The target was ATP-dependent dethiobiotin synthetase BioD from Photobacterium profundum.

Target sequence: MTNAFFLTGTDTEVGKTVASRAILHAAASANIKMAGYKPVASDSTPTDEGMRNSDALYIQDASVVELDYQEVNPYAFEAAISPHLAAEQEGQVIDFDVLSAGLEHLKSKSEAVLIEGAGGWRVPISHTDFLSSWVKREKLPVILVVGVKLGCLSHAILTAEAIKNDGLELVGWVANRINPGTENYADIIKMLEKNLPGKKMGEIPYMPALKNVTYQSILI

Starting minibinder: SNKARRQVFRNFVQQLLDKLDLSDPDDREAAEIIKDAAEEALKDEPFTEKSVNKFYDIASAKLEEKGFMYTLPRLSIALIFIQFILILQSR

Predicted starting complex, target first:
Amino acid sequence: MTNAFFLTGTDTEVGKTVASRAILHAAASANIKMAGYKPVASDSTPTDEGMRNSDALYIQDASVVELDYQEVNPYAFEAAISPHLAAEQEGQVIDFDVLSAGLEHLKSKSEAVLIEGAGGWRVPISHTDFLSSWVKREKLPVILVVGVKLGCLSHAILTAEAIKNDGLELVGWVANRINPGTENYADIIKMLEKNLPGKKMGEIPYMPALKNVTYQSILI
Amino acid sequence: SNKARRQVFRNFVQQLLDKLDLSDPDDREAAEIIKDAAEEALKDEPFTEKSVNKFYDIASAKLEEKGFMYTLPRLSIALIFIQFILILQSR
Repeated sequence: MTNAFFLTGTDTEVGKTVASRAILHAAASANIKMAGYKPVASDSTPTDEGMRNSDALYIQDASVVELDYQEVNPYAFEAAISPHLAAEQEGQVIDFDVLSAGLEHLKSKSEAVLIEGAGGWRVPISHTDFLSSWVKREKLPVILVVGVKLGCLSHAILTAEAIKNDGLELVGWVANRINPGTENYADIIKMLEKNLPGKKMGEIPYMPALKNVTYQSILI
Repeated sequence: SNKARRQVFRNFVQQLLDKLDLSDPDDREAAEIIKDAAEEALKDEPFTEKSVNKFYDIASAKLEEKGFMYTLPRLSIALIFIQFILILQSR
């Protein structure tokens, strides 16, 4: 049975894609054929080949399994706003059956799948549904990326409670130091360790040019 | 298994060490810090995800003390690698 994990964040812009790429490269280093999946994305750019989202491109590039863009990212919307509004502007409906069929397709050609969410846990994907409702339907284990900033303790603890209340397992979490000057960083990490379930998978230091540097130049 | 967890840890620590340039005295000192921290963590019985965190805490504190800040991103990413592989193996 192919393992699949859903990676969420405490907020938008907390470094989900940095953590996703690290996990995909870890799988590659262990000779595990892991596919990346970014099912819903906003803030995408039109190209001659269709819509392209930068996070999805980074995930496609990091996947050992050779994937077409559409296999990685079935819903790419142009507007840099919440997915439910971006979908509405393009006259589209995000269909859970499409997300699930894409996941099953990736499972058929891989040993594991890493699924990167959009925004935070309760990101709306329509006026009535959240992406977390699809995750609940799929019964996926969850990895939480915590963007370390003022207020992140509350966001992380509330997100973990919401995951638990949805009947899902938070299997691990990553702290991403998104600002160089965060005071009391060590104490914040201690509080996360005390209050979050699952395994602390690591801490990503502040790296302002990370998106411009390949993981091979930083990693192993 | 305990043996498998140790082997995952050793493999990734070695990958981290292989990226250091031992002709550079700072990298030689960083390598010793990493090796010493790994040896200390491997004393744990059983070896668990907490042992991996122990390795990180020891190594990161010493690397910061010496001002080897460019080695810390590699250490942090190696930790994520190890911990994710351990999660995957437990399922």

However plausible, all structures and binding effects described here were computed, not measured.

The first substitution, L88S in the binder's fourth helix, was expected to reduce affinity greatly. Leu88 had rested against target Asn3 and Phe5. Serine still touched Phe5 and made a backbone hydrogen bond with Asn3, but neighbouring binder residues lost contacts with target Phe5, His25 and Ala30. A small polar side chain probably covered this largely nonpolar patch too poorly.

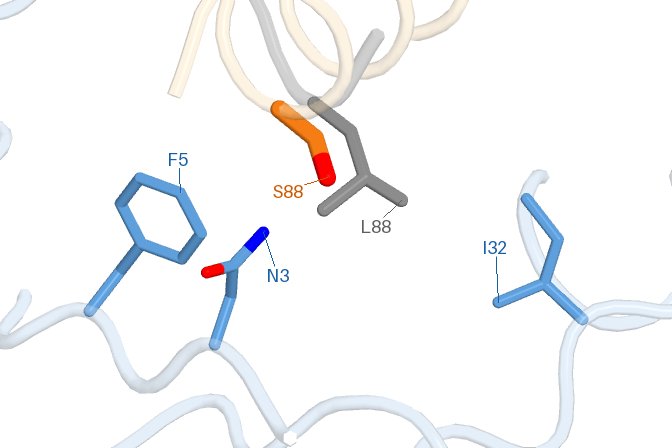
L88S beside target Asn3, Phe5 and Ile32, with the old side chain in gray, the new one in orange and target residues in blue. Each close-up shows one of several predicted models, with close polar atoms joined by dashes; the discussion ignores those that don't recur across predictions.

E49Y+F84R gave a far poorer predicted binder than the starting design. Binder Glu49, in the third helix, had touched target Lys199, while Phe84, in the fourth, had nestled among target Phe5, Ile23, Met34 and Met201. The new complex could not be modelled reliably. Burying a charge in that hydrophobic pocket was a likely cause, although neither substitution was tested alone.

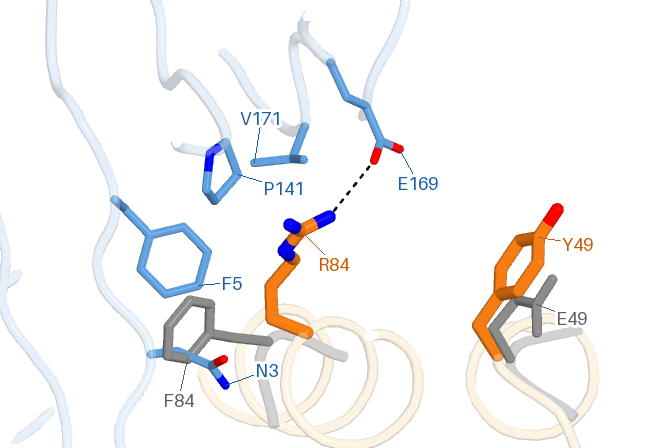
E49Y+F84R, with the old binder overlaid on the new pose, near target Phe5, Pro141, Glu169 and Val171.

Y56K, in the third helix, was predicted to be severely damaging. In the starting design, Tyr56 had lain against target Glu203. Lysine might seem a natural partner for glutamate, but no dependable binding arrangement emerged. The broad face of an aromatic ring may have mattered more here than an opposite charge.

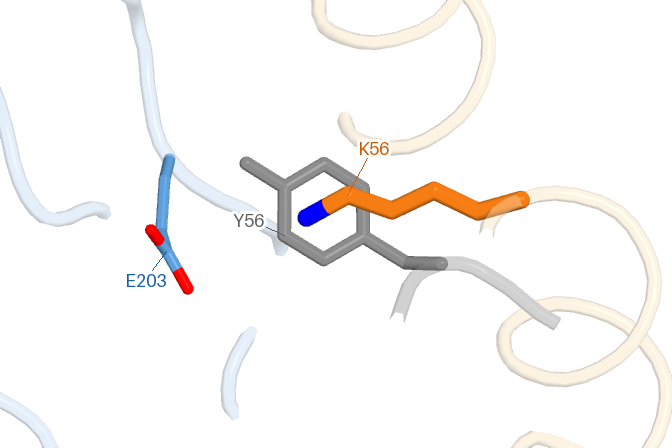
Y56K next to target Glu203.

K19L, in the first helix, was predicted to be tolerated, with no gain over the starting design. Lys19 had both touched target Ile220 and hydrogen-bonded to its backbone. Leucine kept only the packing, while binder Gln15 gained a hydrogen bond to target Ser29. The lysine's bond appeared dispensable or easily offset, and the substitution was not kept.

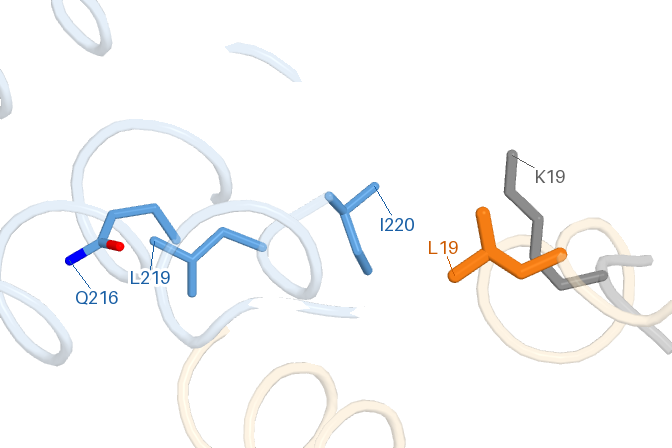
K19L near target Gln216, Leu219 and Ile220.

The Q15N+R91N design was expected to be a much weaker binder than the starting one. Binder Gln15 had only grazed target Ser29, whereas Arg91, at the binder's C-terminus, had leaned on target Phe5 and Pro141 and formed a salt bridge with Glu169. Arg91 had more to lose, but the paired changes and an uncertain pose left the cause unresolved.

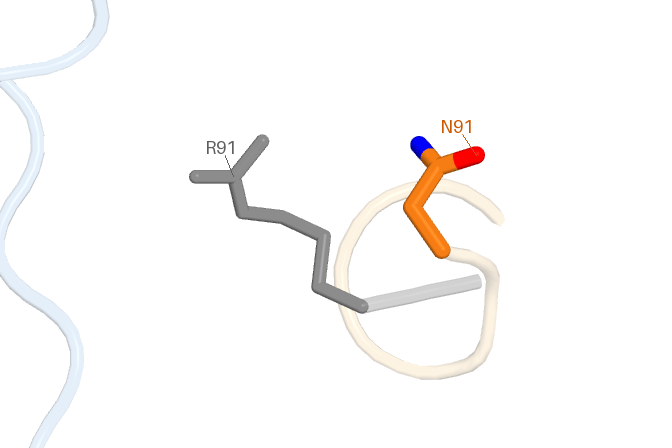
R91N, with the old binder overlaid on the new pose and no target residue near enough to draw.

L88T+R91V was expected to reduce affinity sharply, so the starting design remained the best design so far. Binder Leu88 and Arg91 had both contacted target Phe5, and their replacements yielded no trustworthy model of the complex. Threonine and valine are short and β-branched, so they may have failed to reach the target or unsettled the end of the helix.

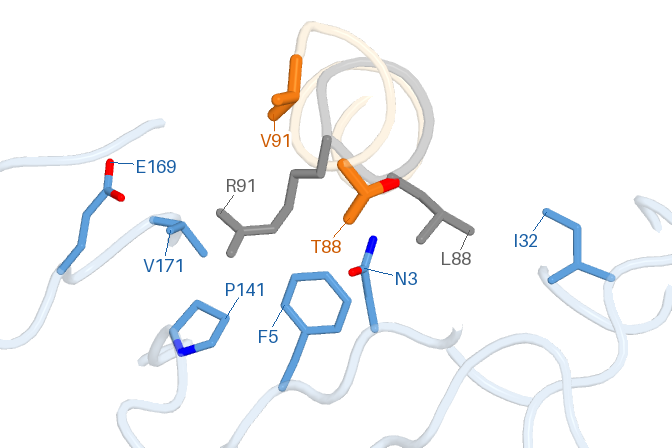
L88T+R91V with target Asn3, Phe5, Ile32, Pro141 and Glu169.

F81Q, in the fourth helix, was expected to enhance affinity greatly, and this became the best design so far. Phe81 had pressed against target Ala22, His25, Ala26 and Leu219. Glutamine retained the Ala26 contact and hydrogen-bonded to the backbone of Ala22, while binder Phe12 and Ile85 also reached Ala26. The slimmer side chain plausibly let the binder settle against this target helix while supplying a polar anchor.

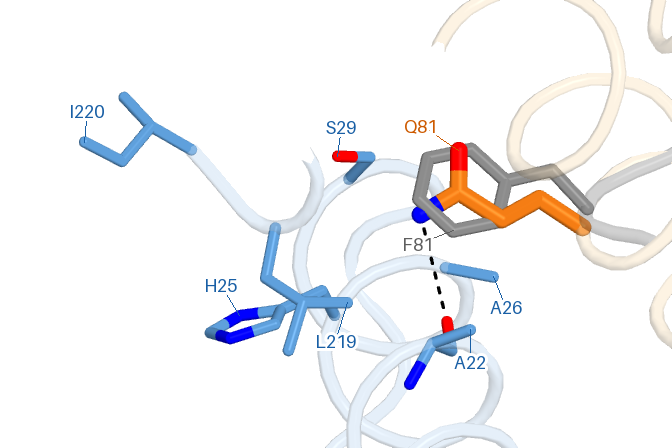
F81Q among target Ala22, His25, Ala26 and Leu219.

Adding E49Q+R91M to the F81Q design left predicted affinity essentially unchanged, and the pair was not carried forward. Binder Gln49 still touched target Lys199, and Met91 preserved the packing against target Phe5 and Pro141 without the salt bridge to Glu169. This suggested that a long side chain at position 91 could serve without being charged.

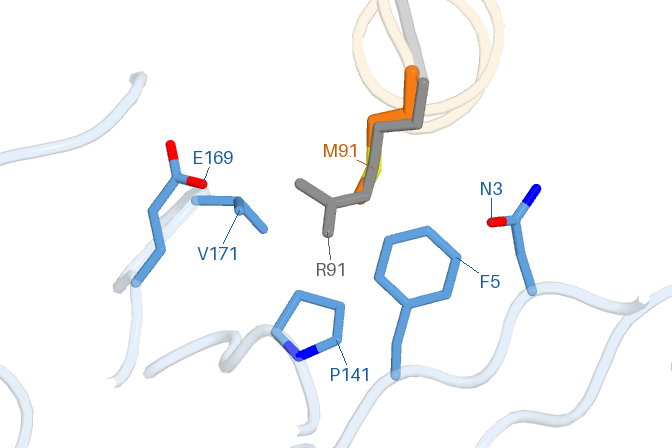
R91M beside target Phe5, Pro141 and Glu169.

With I80M, the design was a poorer predicted binder than with F81Q alone. Ile80, in the fourth helix, had fitted against target Val174, Met201, Gly202 and Ile204. Methionine kept the main-chain hydrogen bond to target Met201 and traded Gly202 for Ala19, while binder Ile87 lost contact with target Phe5. The contacts offered no clear explanation, though the more rigid isoleucine may have matched the pocket better.

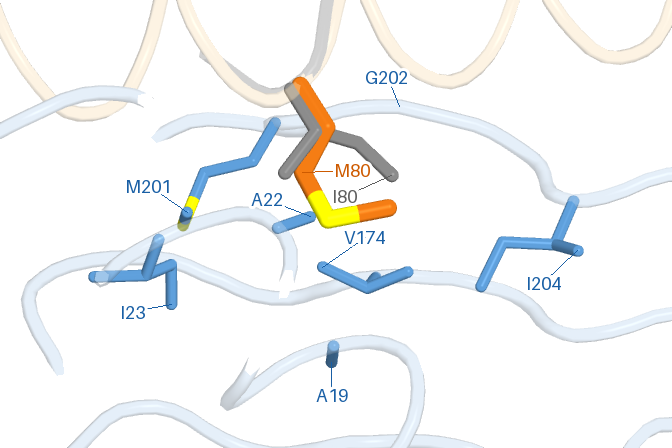
I80M surrounded by target Ala19, Val174, Met201, Gly202 and Ile204.

Y56W+L88Y was predicted to be advantageous, and both substitutions joined F81Q in the best design so far. Binder Tyr56 had only skimmed target Glu203 in the F81Q design, whereas tryptophan lay against it and formed a hydrogen bond. Binder Tyr88 kept leucine's contacts with target Phe5 and Ile32, though not Asn3, and binder Arg91 gained a hydrogen bond to target Thr2. Either larger side chain could have contributed.

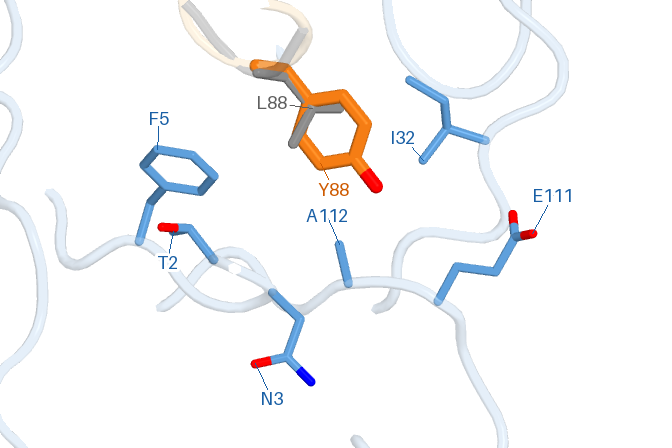
L88Y near target Thr2, Asn3, Phe5 and Ile32.

Q83V, in the fourth helix, was predicted to be neutral and was not retained. Valine stayed against target Met201 but could not reproduce glutamine's hydrogen bond to the backbone of target Lys200. Elsewhere, binder Glu49 gained a salt bridge with target Lys199, and binder Arg91 parted from target Thr2. These gains and losses may have cancelled.

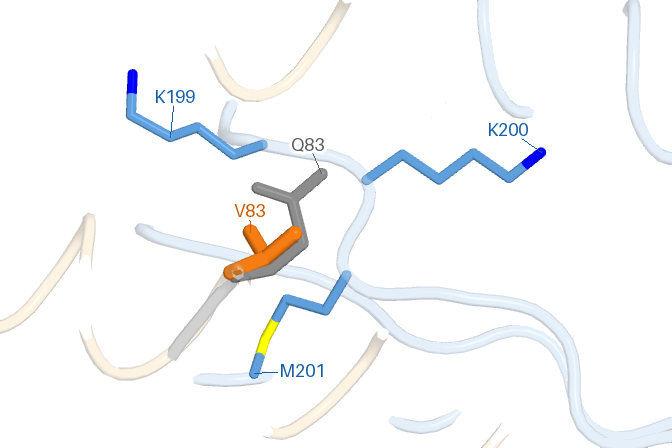
Q83V alongside target Lys199, Lys200 and Met201.

The L79F+I85F design was expected to bind about as well as the best design so far, which stayed in place. Both positions lay in the fourth helix. Binder Phe79 added target Lys200 to leucine's contact with Gly202, and binder Phe85 kept target Ala30 while exchanging Ala26 for Ile32. There seemed to be room for both rings, but no net reward for the extra bulk.

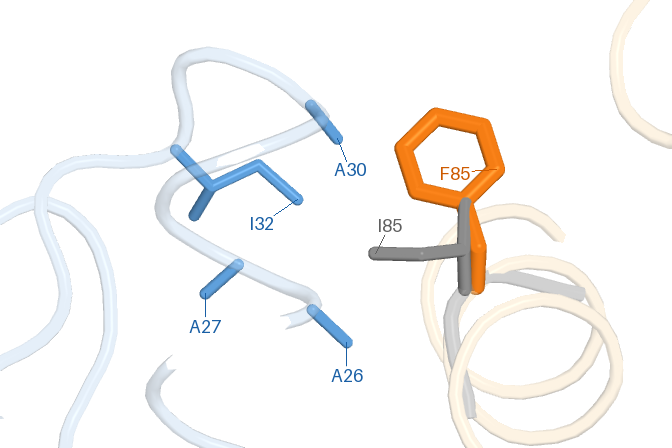
I85F beside target Ala26, Ala27, Ala30 and Ile32.

The reversion W56Y was expected to reduce affinity, so tryptophan stayed. Tyrosine lost the hydrogen bond to target Glu203 and made only marginal contact with it. Binder Leu72 also left target Pro205, and binder Gln83 lost its bond to target Lys200, although hydrogen bonds formed elsewhere. Tryptophan therefore appeared to account for at least part of the predicted benefit of Y56W+L88Y.

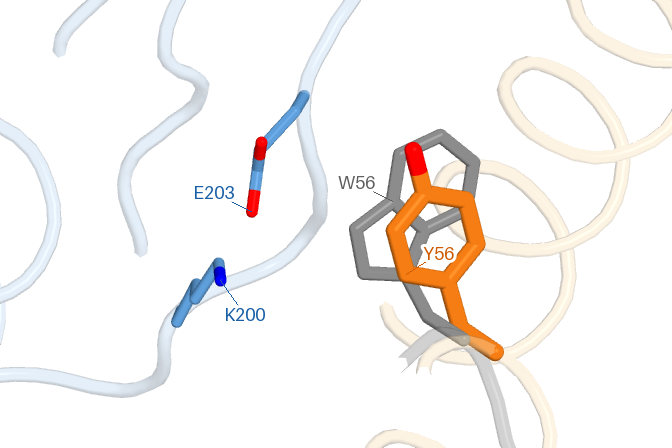
W56Y with target Lys200 and Glu203.

L79V produced a better predicted binder and was carried forward with F81Q, Y56W and L88Y. Leu79 had sat against target Gly202, whereas valine scarcely reached Met201 and Gly202. Meanwhile, binder Ile80 gained contact with target Gly202, and binder Gln81 regained its hydrogen bond to the backbone of target Ala22. Trimming this side chain may have helped its neighbours seat more closely.

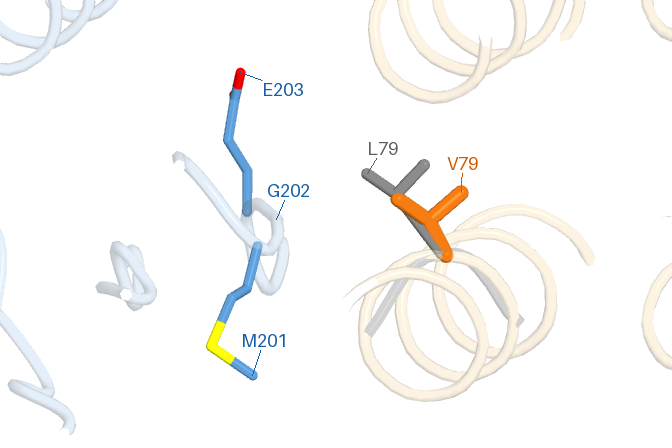
L79V facing target Met201, Gly202 and Glu203.

On this new background, W56Y+I80M was predicted to be damaging and was not kept. Binder Tyr56 touched target Glu203 without tryptophan's hydrogen bond. Binder Met80 again reached target Ala19 at the expense of Gly202, and it gained a main-chain hydrogen bond to target Met201. Each substitution had been unfavorable before, so this design alone could not apportion the loss.

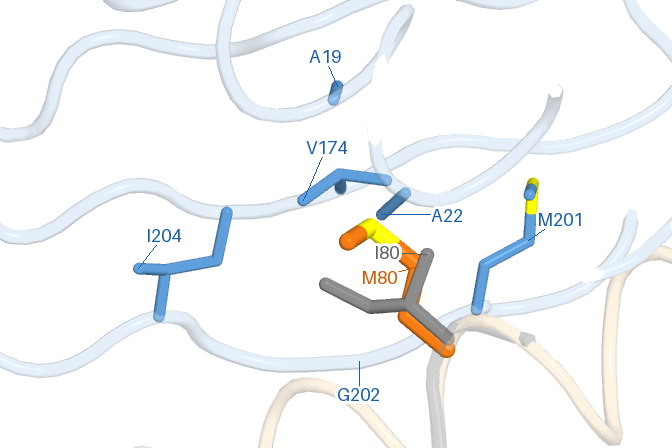
I80M among target Ala19, Ala22, Val174, Met201, Gly202 and Ile204.

W56Y alone, in the design carrying Val79, was predicted to be tolerated, with no advantage to displace tryptophan. The hydrogen bond to target Glu203 disappeared, but this time tyrosine remained packed against that residue, which may explain why the reversion had cost more with Leu79 in the binder. The comparison also pointed to I80M as the likelier liability in the preceding pair.

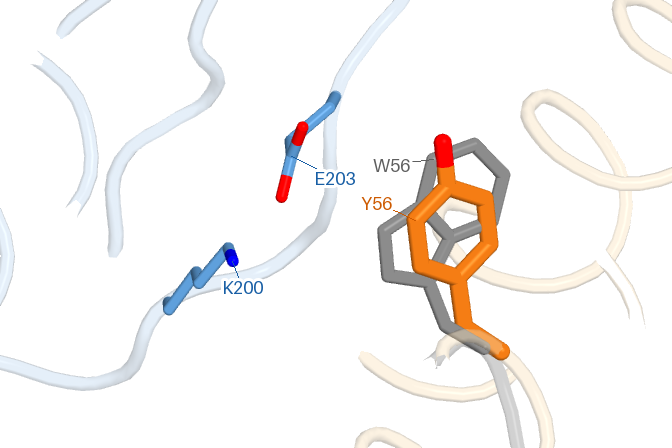
W56Y near target Lys200 and Glu203.

The best design overall carried Y56W+L79V+F81Q+L88Y. It was expected to be a much stronger binder than the starting design, and its interface was modelled with confidence.

Final sequence: SNKARRQVFRNFVQQLLDKLDLSDPDDREAAEIIKDAAEEALKDEPFTEKSVNKFWDIASAKLEEKGFMYTLPRLSIAVIQIQFILIYQSR

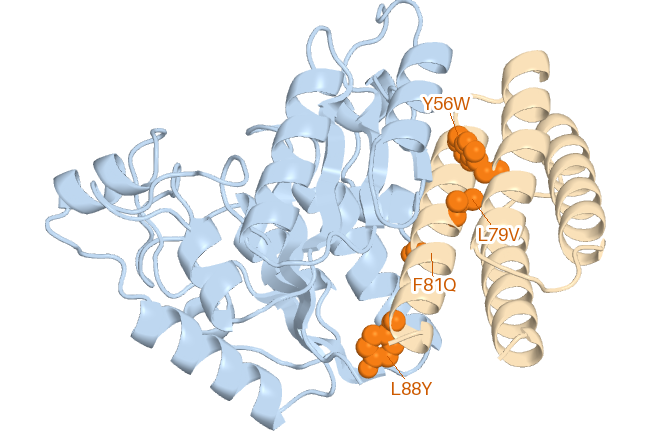
The whole final complex, with the target in pale blue, the binder in pale orange and the side chains that differ from the start as orange spheres.

Taken together, the predictions favored a binder whose fourth helix carried most of the interface on a largely hydrophobic face. Binder Ile80 and Phe84 occupied the nonpolar surface around target Met201, supported by Pro73, Ile77, Ile85 and Ile87 along the same binder helix, and isoleucine was preferred to methionine at position 80. Binder Ser76, Gln81 and Gln83 hydrogen-bonded to the target backbone. Glutamine in place of phenylalanine at 81 gave the largest predicted gain, whereas the bond at 83 was expendable.

The predictions also favored a small valine at binder position 79, a large side chain such as tyrosine at 88 against target Phe5 and Ile32, and an aromatic ring at 56 against target Glu203, where tryptophan matched or beat tyrosine depending on the background. A long side chain, arginine or methionine, appeared to suit position 91. The clearest choices to avoid were lysine at 56 and serine at 88. Arginine at 84, threonine at 88 and short side chains at 91 were also suspect, although each was seen only alongside another substitution.